The target was a UBP-type domain-containing protein, possibly just one domain of it: MKQCTHTDALPHPEPDPLSDTCPECLAAGSHPVQLRMCLECGHVGCCDSSPMRHATAHHKESGHPIMRTFEAGETWRWCFVDHVLV

The starting design was a 66-residue minibinder: GPKSIAERWREFKAEIIPVVIALGLQYLVPKVSDIPNLTDDSTEETYQQRRAQVIQMVRDALRALQ

Modelled complex:
């Protein structure tokens, strides 16, 4: 079983969200399908079903490994590096 | 009051996520969550089609484990 260690350095408590929606989508005139939040810094970005995939782009640009859903009623965290829930 | 189509869809997605995890299919969780929300303009037919889509994703994944 693959064990993810990328949660070890996450801030506690988790950061406040930096925005209510995806700011890159707003600037581009694009519409996010679902929202995700980076657990390192609070960046809120659109999911991979969205045209611009800003949550994944944030991971690629920053190296931050862990995001969570930013949708009401869902609870899960994802490691981009290990491709597992954490 | 009765729940809207949009609310029922979000609840279904939230309820199915633990089932997907329990089946050992947690890699599907972001994919299920990525499915667009429905709106108050959505129909019961669209809701049932989306529900069936998720169930089919799970069935296909289980079949691939055989």
């Amino acid at each position: 079983m693959k064990q993810c260690t990328h949660t070890d350095a996450l801030p506690h408590p988790e950061p406040d969200p930096l925005s209510d929606t995806c700011p890159e989508c707003l600037a581009a005139g694009s519409h996010p399908v679902q929202l995700r939040m980076c657990l390192e810094c609070g960046h809120v970005g659109c999911c991979d079903s969205s045209p611009m995939r800003h949550a994944t782009a944030h991971h690629k640009e920053s190296g931050h490994p862990i995001m969570r859903t930013f949708e009401a009623g869902e609870t899960w965290r994802w490691c981009f590096v290990d491709h597992v829930l954490v | 009051g009765p729940k809207s189509i949009a609310e029922r869809w979000r609840e279904f997605k939230a309820e199915i996520i633990p089932v997907v995890i329990a089946l050992g299919l947690q890699y599907l969780v972001p994919k299920v969550s990525d499915i667009p929300n429905l709106t108050d303009d959505s129909t019961e037919e669209t809701y049932q089609q989306r529900r069936a889509q998720v169930i089919q994703m799970v069935r296909d994944a289980l079949r691939a484990l055989q």

The binder's second helix lay against W76, W78 and L85, hydrophobic residues on the target's strands. Binder K13 and D34 formed salt bridges with target E74 and R36, respectively, and the loop after the second helix met target V33 and Q34. All structures and outcomes here are computed predictions, untested by experiment.

The first design, I17R+I35L, tightened the predicted hold on the target. In the first helix, I17 had rested against target E74, whereas arginine only grazed target W76. Loop position 35 kept its backbone hydrogen bond to target Q34, and binder Q26 gained contacts with target V84 and L85. Neither substitution could be credited alone, and both entered the baseline, the best design so far.

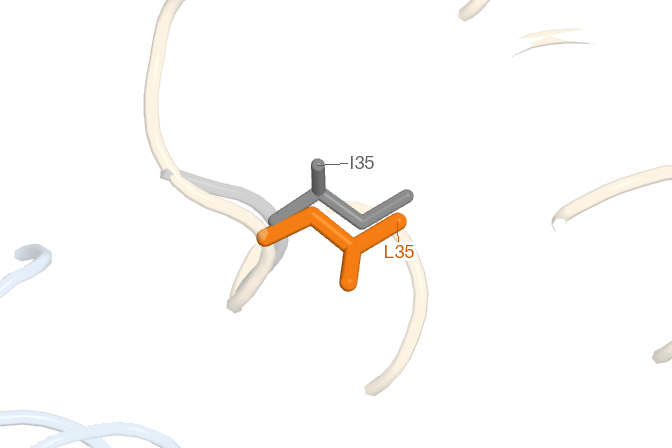
I35L, with no target residue near enough to draw; close-ups show old side chains in gray, new ones in orange and target residues in blue. Each close-up shows one of several predicted models, with close polar atoms joined by dashes; a bond that most other predictions lack is treated as absent in the text.

With I21K included, the binder was predicted to fall far short of the baseline. This first-helix isoleucine had leaned on target L85, which lysine hardly reached, and backbone hydrogen bonds to target R36 and S49 disappeared. Those losses may have mattered in this background.

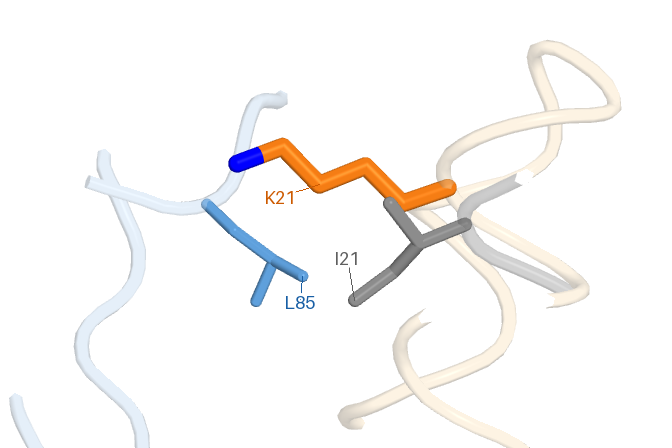
I21K beside target L85.

S33Q+R63E was judged destabilizing for modelled binding. In the second helix, glutamine kept serine's backbone bonds but gave up its side-chain hydrogen bonds to target R36 and E74. Nearby packing against target W76 and W78 also thinned, another possible cost. Position 63, in the third helix, had no lasting target contact either way.

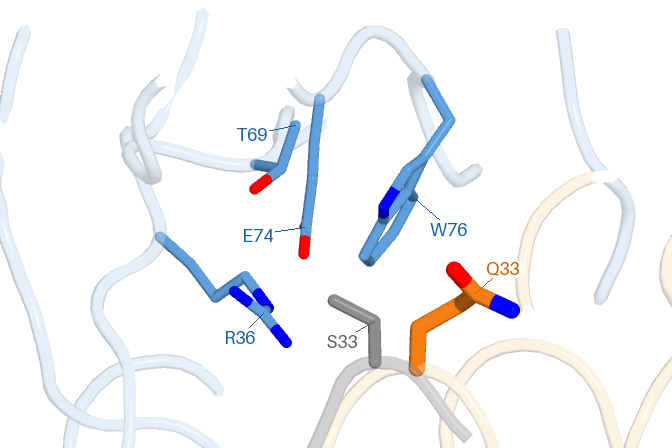
S33Q among target R36, T69, E74 and W76.

R17A+Y27V+P36W severely undermined the predicted interaction. Binder R17 had brushed target W76, Y27 had rested on target W78, and P36 on target V33. The variant could not be placed reliably, so its contacts were unknown, though losing an aromatic ring and a loop-stiffening proline could both have hurt.

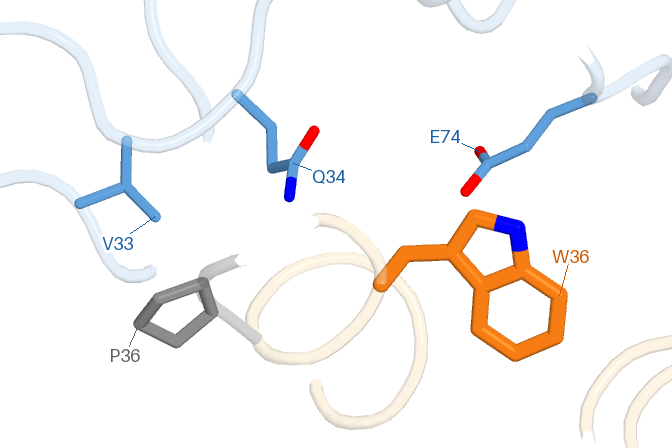
P36W overlaid on the baseline's pose, near target V33, Q34 and E74.

Predicted binding after I21K+A22E+S33Q was stronger. Position 21 let go of target L85, its neighbor 22 still made no steady contact, and position 33 again lost serine's side-chain bonds. Binder R17, however, settled against target W76 and hydrogen-bonded to the backbone of target T75. Two of these substitutions had appeared in losing designs, suggesting that context mattered, although A22E was never tested alone. All three joined the baseline.

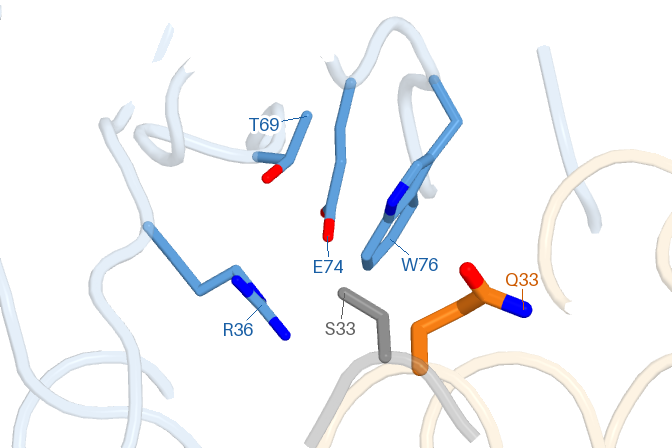
S33Q with target R36, T69, E74 and W76 around it.

The D34K design was modelled as a much worse binder than this baseline, with no dependable placement. At the end of the second helix, aspartate had paired with target R36, touched target C47 and made backbone-mediated hydrogen bonds with target D48 and S49. Lysine might have suited the acidic D48, but the salt bridge to R36 probably mattered more.

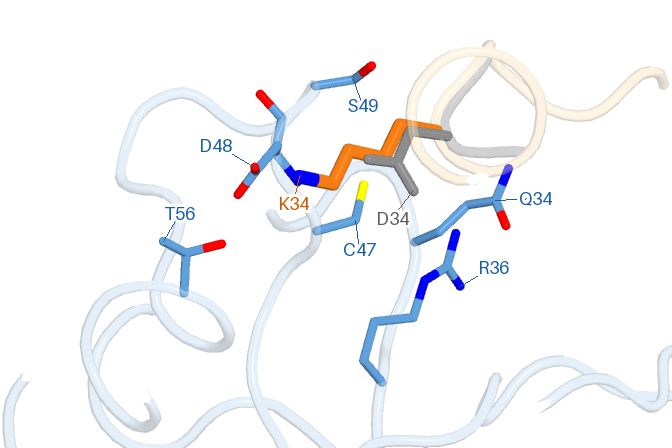
D34K overlaid on the baseline's pose, amid target Q34, R36, C47, D48, S49 and T56.

R17F+Q26F+P30M greatly loosened the predicted hold and left the binder's position uncertain. R17 and Q26 had hydrogen-bonded to the target backbone at T75 and L85, while binder P30 sat against target W78. Phenylalanine side chains cannot supply those bonds, which may have outweighed any added hydrophobic surface.

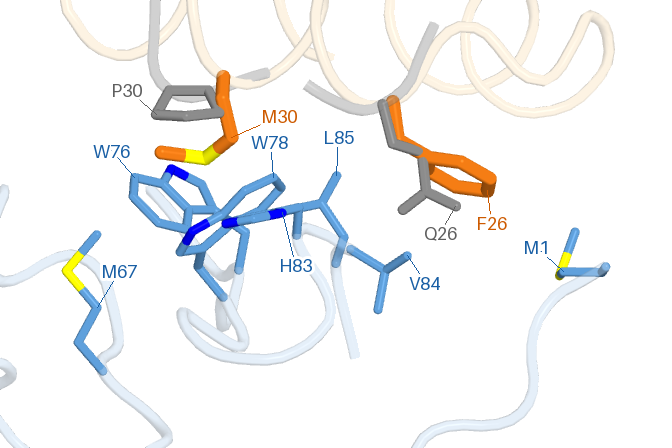
Q26F+P30M near target W76, W78, H83, V84 and L85.

Carrying R17Y+Y27Q, the binder was expected to underperform the baseline badly, and no trustworthy complex emerged. Binder Y27 had only skimmed target W78 and H83, whereas R17 had engaged target T75, W76 and L85. Losing the long, flexible arginine seemed the likelier cause, though it was not isolated.

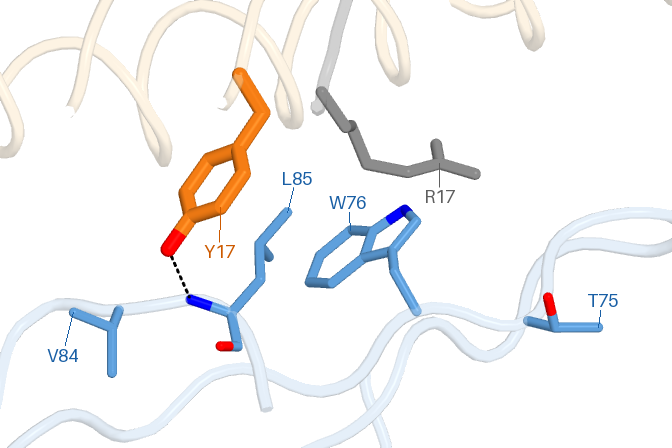
R17Y beside target T75, W76, V84 and L85.

The computed verdict on R10S+R17V+D34H was strongly destabilizing for binding. It shortened binder R10, which had touched target G73 from the first helix, removed R17's reach, and took away the negative charge facing target R36. Any of these could have contributed, and the new contacts were too uncertain to read.

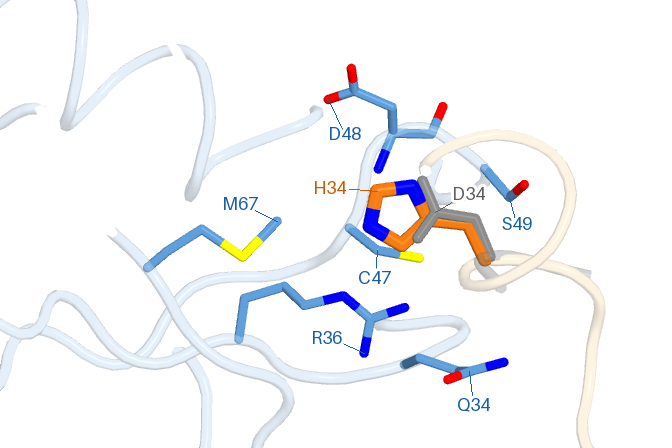
D34H overlaid on the baseline's pose, near target Q34, R36, C47, D48 and S49.

Q33A alone sharply undermined the modelled interaction. Alanine retained the backbone bonds to target Q34 and R36 and still touched target W76. Elsewhere, binder R17 lost target L85 and binder V29 lost target W78, so the smaller residue may have shifted the packing, despite new contacts with target S49 and Q34.

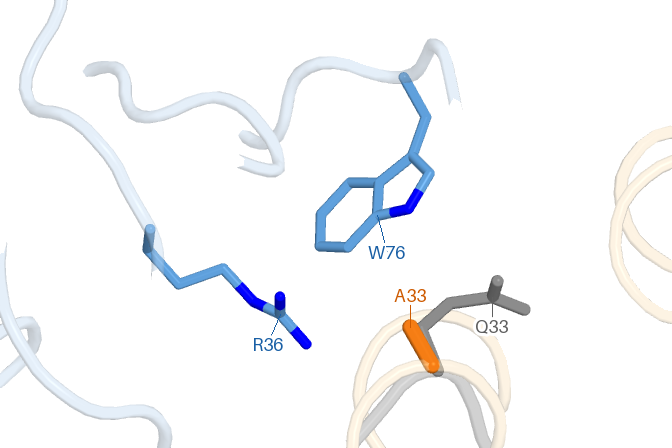
Q33A next to target R36 and W76.

Binding after P36I was predicted to be far weaker, with no convincing docked arrangement. The proline had lain against target V33. Isoleucine is also hydrophobic, so the likely loss was proline's ring, which restricts the backbone and may have shaped the binder's loop.

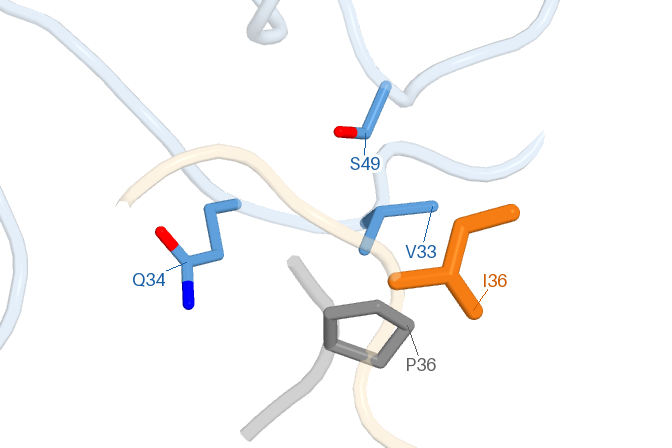
P36I near target V33, Q34 and S49.

R10H+Q33N+N37R made a much poorer predicted binder than the baseline. The replaced residues had contacted target G73, Q34, R36, W76 and E71, the last through a hydrogen bond from binder N37. Arginine might look a good partner for that glutamate, but the complex was too uncertain to show any pairing or single out a cause.

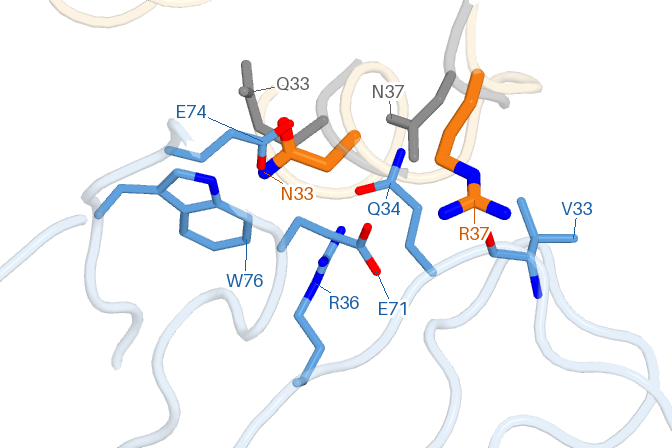
Q33N+N37R overlaid on the baseline's pose, with target V33, Q34, R36, E71, E74 and W76.

P18E made the modelled hold tighter and was carried into the baseline. Neither residue touched the target consistently, so contacts did not explain the gain. Proline interrupts helical hydrogen bonding, and glutamate may have steadied the first helix beside binder R17.

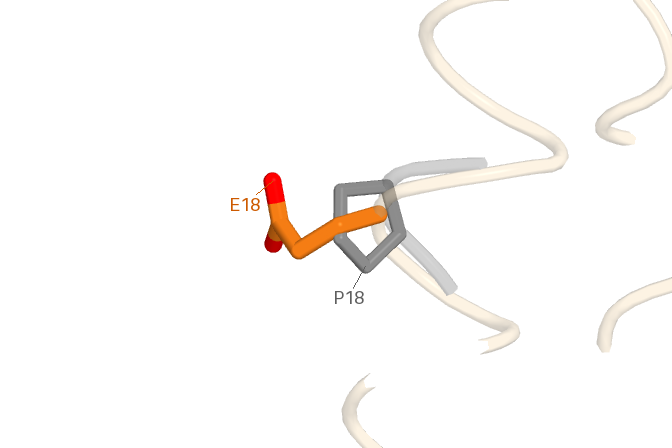
P18E, with no target residue close enough to draw.

With Q33F in place, the binder was expected to trail the new baseline by a wide margin. Phenylalanine preserved the backbone bonds to target Q34 and R36 and the contact with target W76. Binder N37 stopped packing against target Q34, while contacts with target L85 and S49 appeared. These modest shifts did not explain so large a drop.

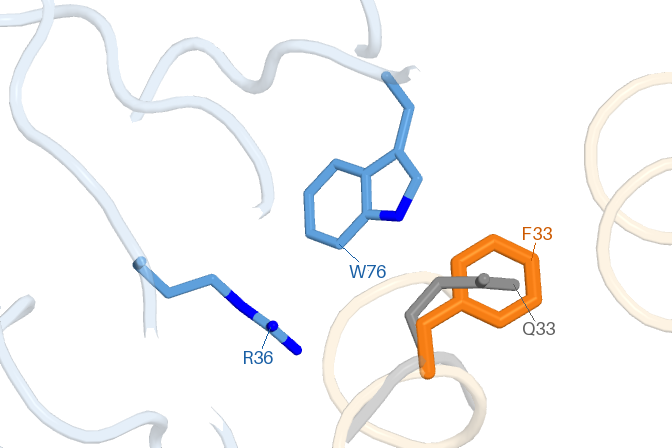
Q33F next to target R36 and W76.

Q33F+D34H+L35H came out as highly destabilizing for predicted binding, leaving the binding mode unresolved. This stretch had hydrogen-bonded to target Q34, R36, D48 and S49. Phenylalanine had already fared poorly alone, and removing the aspartate's charge plausibly hurt too.

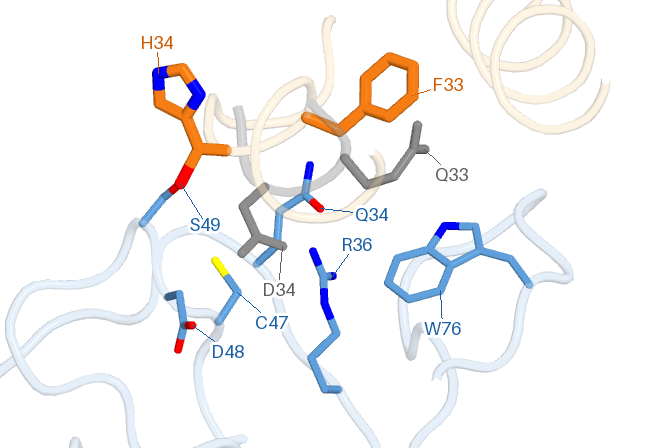
Q33F+D34H among target Q34, R36, C47, D48, S49 and W76.

V29A left the predicted strength of the interaction essentially undisturbed. This second-helix position lost target W78 but kept target L85, which binder K21 now also touched. Valine's extra bulk appeared dispensable, but the baseline stayed as it was.

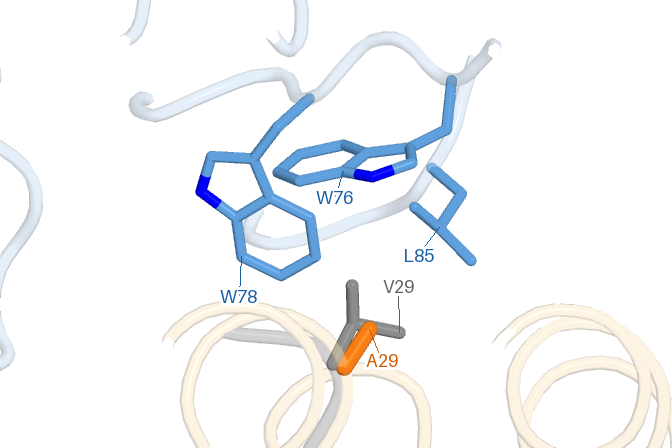
V29A beside target W76, W78 and L85.

The best design overall carried I17R+P18E+I21K+A22E+S33Q+I35L. It had a confidently modelled interface and was predicted to bind far better than the start: GPKSIAERWREFKAEIREVVKELGLQYLVPKVQDLPNLTDDSTEETYQQRRAQVIQMVRDALRALQ

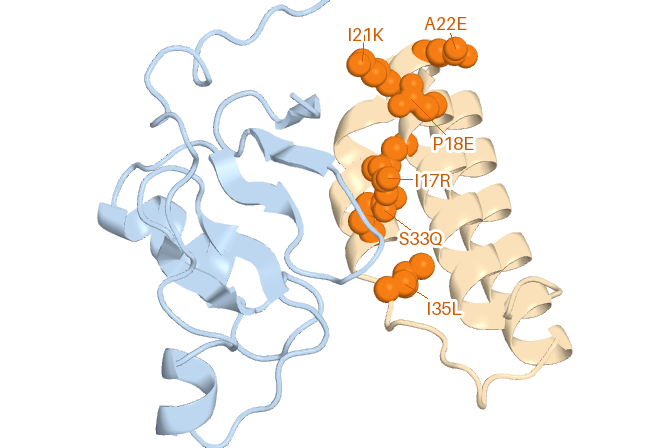
The final complex, with the target in pale blue, the binder in pale orange and side chains changed from the start as orange spheres.

For this target, the predictions favored a binder with aspartate at 34 facing target R36, proline at 36 against target V33, and glutamine at 33 beside target W76, though glutamine displaced serine only alongside I21K+A22E. They also favored a long arginine at 17 across target W76 and L85, always tested with other substitutions, and glutamate over proline at 18.

Binder Q26, V29 and P30 covered the target's W78, V84 and L85 patch, with alanine tolerated at 29, while binder K13 and N37 supplied polar partners for target E74, Q34 and E71. The clearest things to avoid were a positive charge at binder position 34, alanine or phenylalanine at 33, and isoleucine at 36. No design that added an aromatic side chain at the interface improved predicted binding.